Reshaping a minibinder for a leucine-rich surface

An arginine stands at the edge of a leucine-rich surface on the target, an HTH cro/C1-type domain-containing protein from Clostridia. The starting binder covers the leucines with its helices and surrounds the arginine with acidic side chains.

Target sequence: MNLKFIPERLTLLRTQTGISAKDMSLSLGQKDTFIEEIEQKRLTPCMEDFLSICEFFKITPGEFFDEKNLNPTLLNQLLQKLIPLSGTALEDLLTHLSEVRDSIKKENEGFY

Starting binder: RARDRLVAIIRRLSRAGNYSFSERASIIGEALSEAIDDVAEYYPRPDGSGESPATRAALIRAVRQEFFDIFIDFERAA

Modelled complex:
């Protein structure tokens, strides 16, 4: 993990929400350039500020650093929609997703 | 219906190489949200009383894993 990861990850997560760097800075109670300065590598956030950023996105620090998790906020939002579903609905959804994934794999393999 | 749309979106993303990382994730997320809405419509009212909490937790984890794997598969296909 290097110093470039945090600025680049912050930009990714912020743009996925659609909020500007200025508006995010103000939401955190910081000066309006705070997020831009982090993203431009001019400022390294302290631990308290980093934790506030994670709280803004409603993710854990582990999710922030999980580069394989491409959109942790979106994934968590999808999971929230699962809570009211019955077990029968969840089983049917799981079957749907398995069929979609099989279709993706067949499409890729039948590339010729 | 949402299944057909999801498959169509997958084919479009596989053929077009000009979508950004964020745009692909957003498009896939919307398609997955529609699949959830379709299932909720077919099973209209869960009272949540029929299955054990452990069974529900296992099903939710399995669905989460499928979402995660779909996002990865699209990243690799791009």
């Amino acid at each position: 993990m290097n110093l470039k990861f945090i600025p680049e990850r912050l930009t990714l997560l912020r743009t996925q929400t659609g909020i500007s760097a200025k508006d995010m800075s103000l939401s955190l109670g910081q000066k309006d350039t705070f997020i831009e300065e982090i993203e431009q590598k001019r400022l390294t956030p302290c631990m308290e500020d980093f934790l506030s950023i994670c709280e803004f996105f409603k993710i854990t620090p582990g999710e922030f650093f999980d580069e394989k998790n491409l959109n942790p906020t979106l994934l968590n939002q999808l999971l929230q929609k699962l809570i009211p579903l019955s077990g029968t609905a969840l089983e049917d959804l799981l079957t749907h997703l398995s069929e979609v994934r099989d279709s993706i794999k067949k499409e890729n393999e039948g590339f010729y | 219906r949402a299944r057909d749309r999801l498959v169509a979106i997958i084919r479009r993303l596989s053929r077009a190489g000009n979508y950004s990382f964020s745009e692909r994730a957003s498009i896939i997320g919307e398609a997955l949200s529609e699949a959830i809405d379709d299932v909720a419509e077919y099973y209209p009212r869960p009272d949540g009383s029929g299955e054990s909490p452990a069974t529900r937790a296992a099903l939710i984890r399995a669905v989460r894993q499928e979402f995660f794997d779909i996002f990865i598969d699209f990243e690799r296909a791009a």

The arginine is target R101, and the leucines include target L75, L78, L82, L90, L93 and L97. All structures and binding effects here come from computation, not measurement. Substitutions are always in the binder, and each trial modifies the running best and is compared with it.

Trial 1 makes V63→I and F68→L in helix 3. V63 rests on target L82, L93 and L94, and F68 on target K68 and N69. The variant is predicted to bind more tightly and becomes the running best. I63 additionally reaches target L90, while L68 trades target K68 for L75. Either could improve the hydrophobic fit.

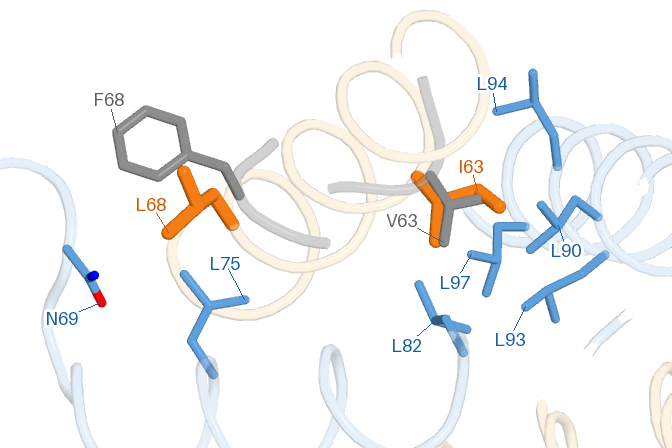
V63→I and F68→L near target L75, L82 and L90, with old side chains gray, new ones orange and target residues blue. Dashes in these pictures mark polar contacts in a single prediction; the discussion ignores those that don't recur across predictions.

Trial 2 combines I10→V, in helix 1 against target I104, with Y43→H, in a loop over target T88, A89 and D92. Predicted binding is essentially unchanged, so neither is kept. V10 still meets target I104. H43 loses target T88 but hydrogen-bonds to D92, perhaps an even exchange.

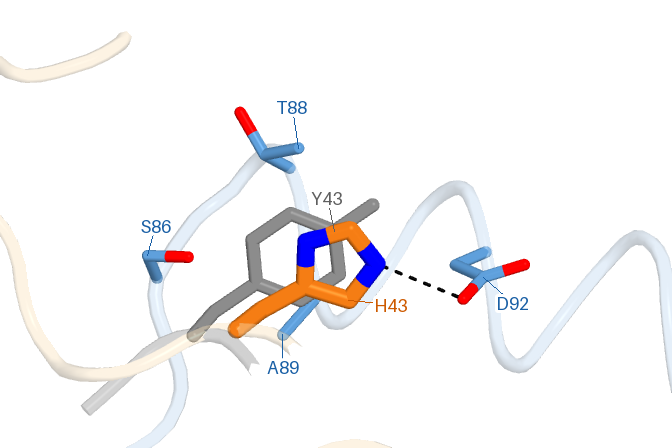
Y43→H beside target T88, A89 and D92.

Trial 3 introduces S22→D and A25→L in helix 2. S22 has no lasting partner, and A25 only grazes target L74. The calculation favors the pair, and both carry forward. D22 hydrogen-bonds to target Q16 and L25 lies against target L70, so the gain plausibly comes from engaging surface that the small residues left unused.

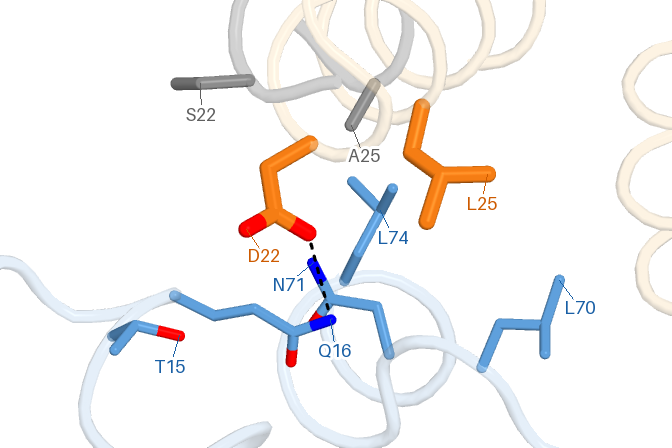
S22→D and A25→L near target Q16, L70 and L74.

Trial 4 pairs S14→R, at a helix 1 position with no stable target contact, with Y43→H over target T88, A89 and D92. The model rates binding about the same, and the running best stands. R14 hydrogen-bonds to target N108, and H43 to target D92. Such bonds may add little when water can satisfy the same groups.

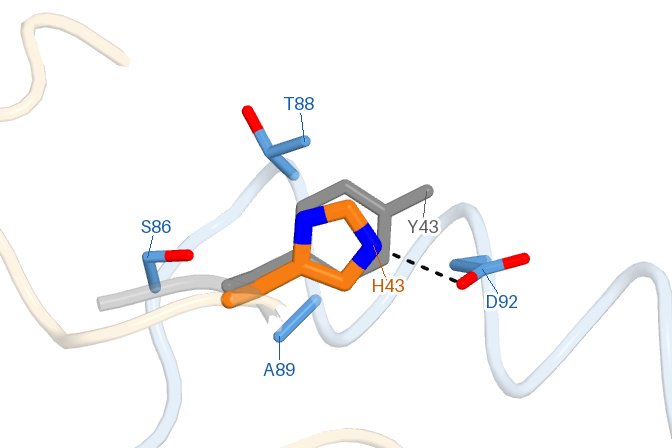
Y43→H with target T88, A89 and D92.

Trial 5 makes A40→I in helix 2 and L68→S in helix 3. A40 brushes target L85, while L68 sits against target N69 and L75. Binding is predicted to weaken, and both are dropped. I40 does settle on target L85, but S68 hardly reaches L75, and binder S33 loses a backbone hydrogen bond with target K81. Either loss could outweigh the added packing.

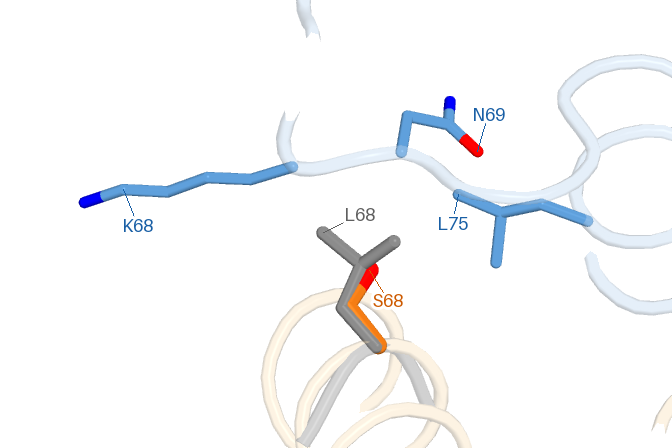
L68→S near target N69 and L75.

Trial 6 brings S14→R, F21→L, G48→P and I70→F. S14 and the loop residue G48 lack steady partners, F21 in helix 2 touches target L12 and L70, and I70 in helix 3 meets target L97 and R101. By the model, this design is more likely to bind, and all four are retained. F70 extends to target V100, R14 bonds to target N108, L21 largely withdraws, and P48 stays clear of the target. The ring's broader coverage is an attractive explanation, though proline may also stiffen the loop.

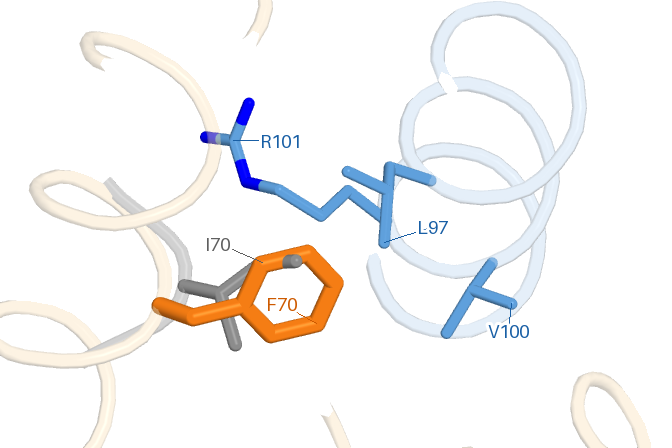
I70→F beside target L97, V100 and R101.

Trial 7 tests R11→L in helix 1 and D47→E in a loop. R11 forms a salt bridge with target E107, and D47 skims target S86 and T88. The calculation shows no clear preference, so neither stays. L11 lies against target E107 and E47 against target S86, suggesting that the salt bridge is replaceable.

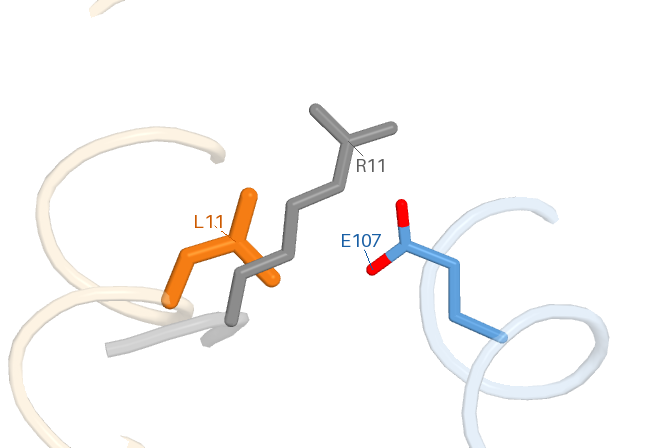
R11→L next to target E107.

Trial 8 alters helix 3 with R56→Q, R64→H, E66→K and F67→W. R56 hydrogen-bonds to the target backbone at L82, I83 and L85. R64 and E66 pair with target D66 and R101 respectively, and F67 nestles among target L75, L78, L79, L82 and L97. The variant is far less likely to bind, by the model, and is discarded. No reliable complex emerges. Lysine facing arginine, an oversized ring and lost polar bonds are all possible causes.

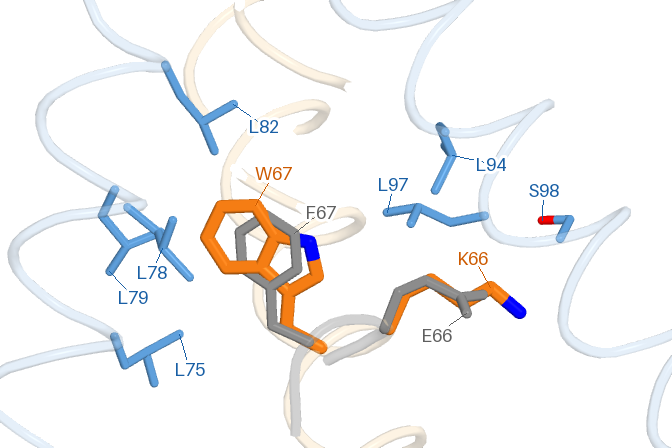
F67→W and E66→K near target L75, L78, L82 and L97.

Trial 9 makes L6→I and I10→V in helix 1, L32→M in helix 2 and D73→H in helix 3. The old residues touch target V100, I104, L78 and R101, respectively. The calculation disfavors the set, which is not kept. The hydrophobic replacements hold their partners, and M32 adds target L97, but H73 loses the salt bridge to target R101. That loss may be responsible, along with looser packing by binder F67 and F71.

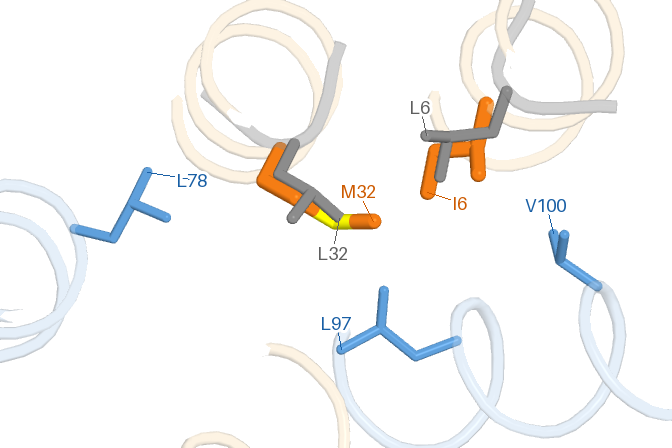
L32→M and L6→I with target L78, L97 and V100.

Trial 10 combines I36→K and A40→I in helix 2. I36 fits against target L78, K81 and L82, while A40 just reaches target L85. Predicted binding is far weaker, and the running best remains. The model cannot place the binder with confidence. Since I40 still allowed a complex in trial 5, suspicion falls on K36, which would put a positive charge among leucines and beside another lysine.

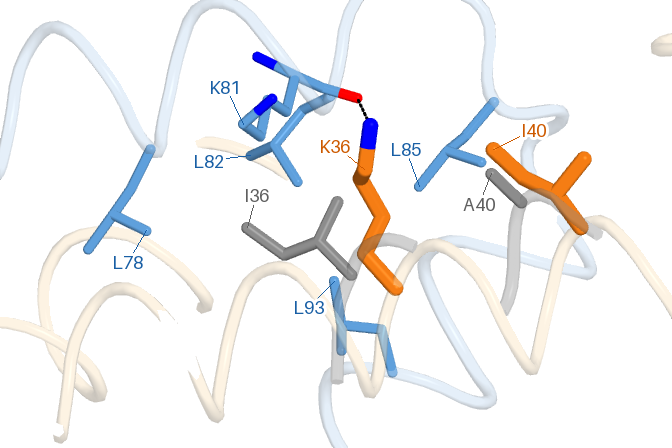
I36→K and A40→I near target L78, K81, L82 and L85.

Trial 11 introduces A35→V in helix 2, where alanine grazes target L93, and R56→P, where arginine bonds to the target backbone and leans on L90. The pair is predicted to bind more weakly and is set aside. V35 gains no real contact, and P56 only brushes target L90. Proline cannot donate hydrogen bonds, which probably accounts for the decline.

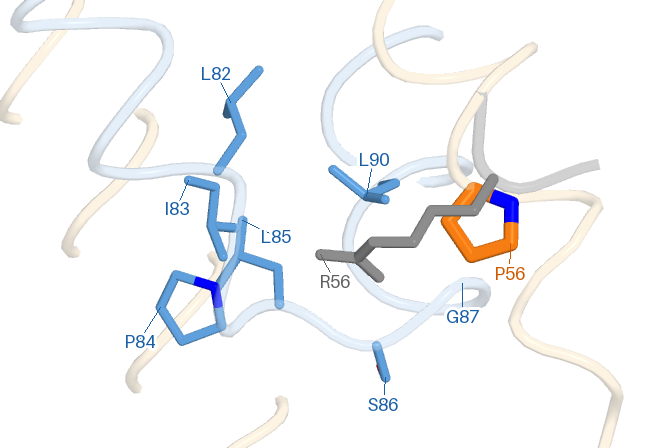
R56→P beside target L82, I83, L85 and L90.

Trial 12 makes Y43→K, R56→G, I60→L and F71→L. Y43 covers target T88, A89 and D92, and R56 holds the target backbone. In helix 3, I60 lightly touches target L79, L82 and L90, and F71 lies on target L74 and L78. The calculation strongly disfavors this variant, and nothing carries forward. L60 packs more closely, but K43 and G56 disengage and L71 merely skims target L70. The combined losses likely overwhelm that gain.

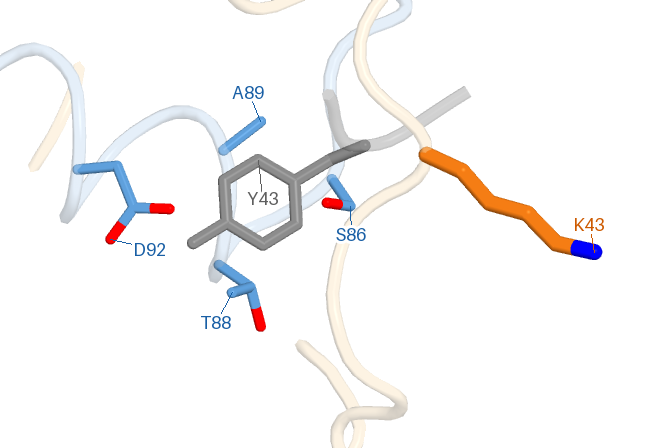
Y43→K near target T88, A89 and D92.

Trial 13 combines D37→E in helix 2 with R56→Y, F67→Q and D69→Y. D37 and D69 form salt bridges with target K81 and R101 respectively, R56 bonds to the target backbone, and F67 sits among the leucines. The model finds binding much less likely, so all are rejected. No dependable structure results, but a polar glutamine among leucines and the removal of both R56 and D69 could each be costly.

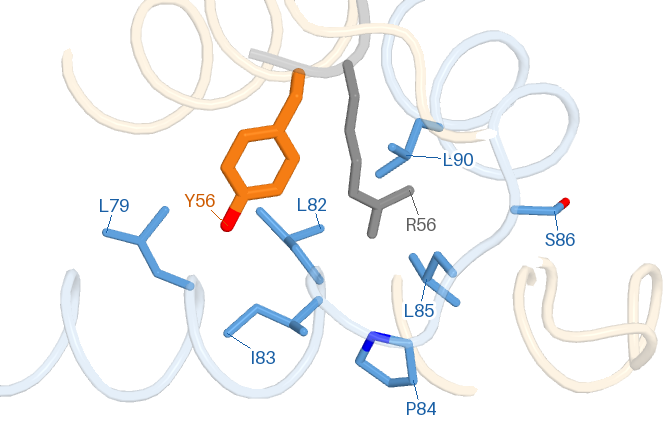
R56→Y with target L82, I83, L85 and L90.

Trial 14 makes only E51→N, in a loop where glutamate hydrogen-bonds to the backbone of target G87. Predicted binding hardly moves, and E51 stays. The shorter N51 only grazes target G87 and E91, so that bond appears dispensable.

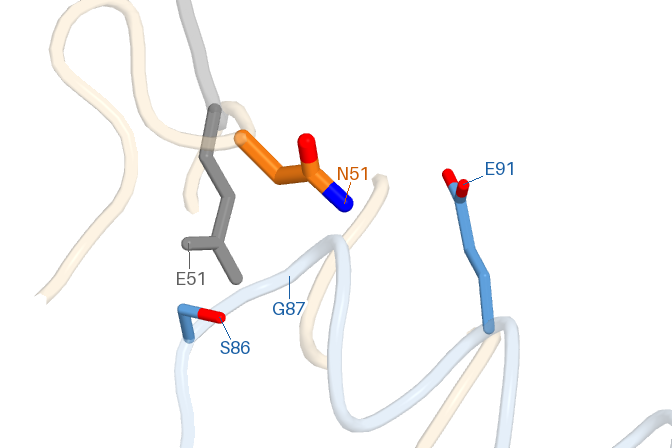
E51→N near target G87 and E91.

Trial 15 makes only E75→R, in the loop after helix 3, where glutamate scarcely meets target L70. The variant is predicted to bind more tightly and becomes the running best. R75 rests on target L70, as binder I72 now does, and binder F74 reaches target R101. Arginine's long hydrocarbon stem may suit the leucine and help seat this end of the binder.

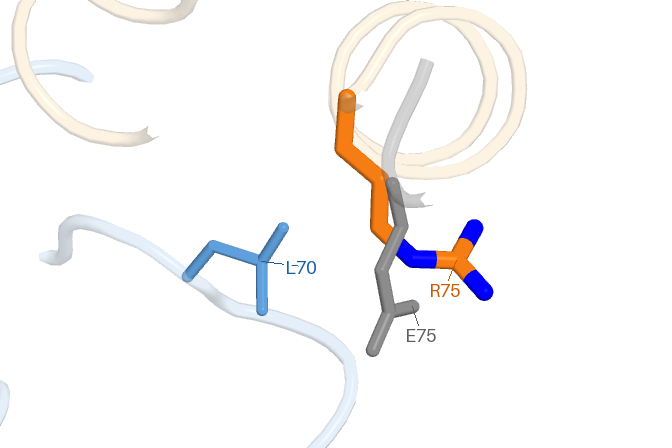
E75→R beside target L70.

Trial 16 brings R3→L, I10→W, R45→F and I63→L. In helix 1, R3 touches target H96 and I10 touches target I104. The loop residue R45 hydrogen-bonds to the backbone of target P84, and I63 contacts target L82, L90, L93 and L94. The design is less likely to bind, by the model, and is dropped. L3 and W10 broaden their contacts and L63 keeps the same partners, but F45 loses the backbone bond. That may matter, though the contacts do not settle the cause.

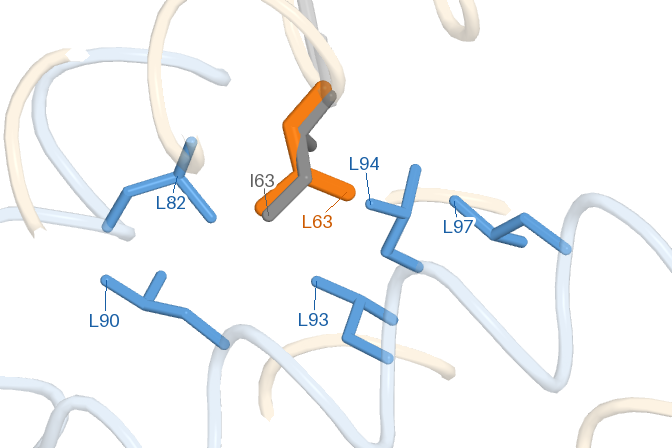
I63→L among target L82, L90, L93 and L94.

The best design overall comes from trial 15, and the calculation favors it by a wide margin over the start. It carries S14→R, F21→L, S22→D, A25→L, G48→P, V63→I, F68→L, I70→F and E75→R.

Final binder: RARDRLVAIIRRLRRAGNYSLDERLSIIGEALSEAIDDVAEYYPRPDPSGESPATRAALIRAIRQEFLDFFIDFRRAA

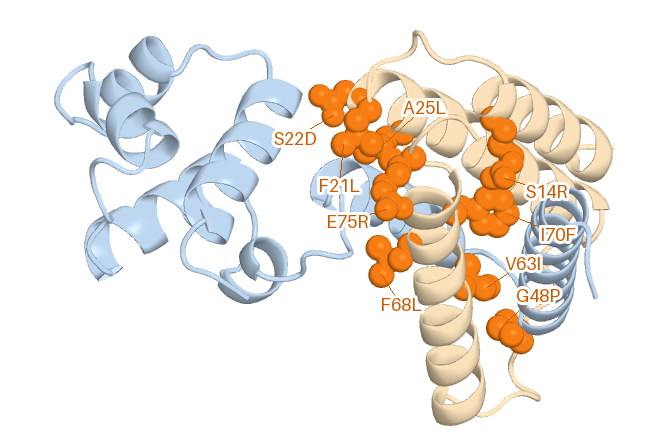
The final complex, with the target pale blue, the binder pale orange and side chains that differ from the start as orange spheres.

The predictions favor hydrophobic side chains over the target's leucines: binder I36, I63, F67, L68 and F70, with L25 and the stem of R75 covering target L70. Around them, the favored design places acids at binder 66, 69 and 73 facing target R101, an acid at 37 facing target K81, and D22 against target Q16. Binder R56 supplies hydrogen bonds to the target backbone, and every variant lacking it is disfavored, although none changes it alone.

The calculation tolerates changes to binder R11 and E51, and histidine at 43. With the caution that most substitutions come in groups, it argues against charged or polar residues at 36, 67 and 68, tryptophan at 67, and removing the acids around target R101.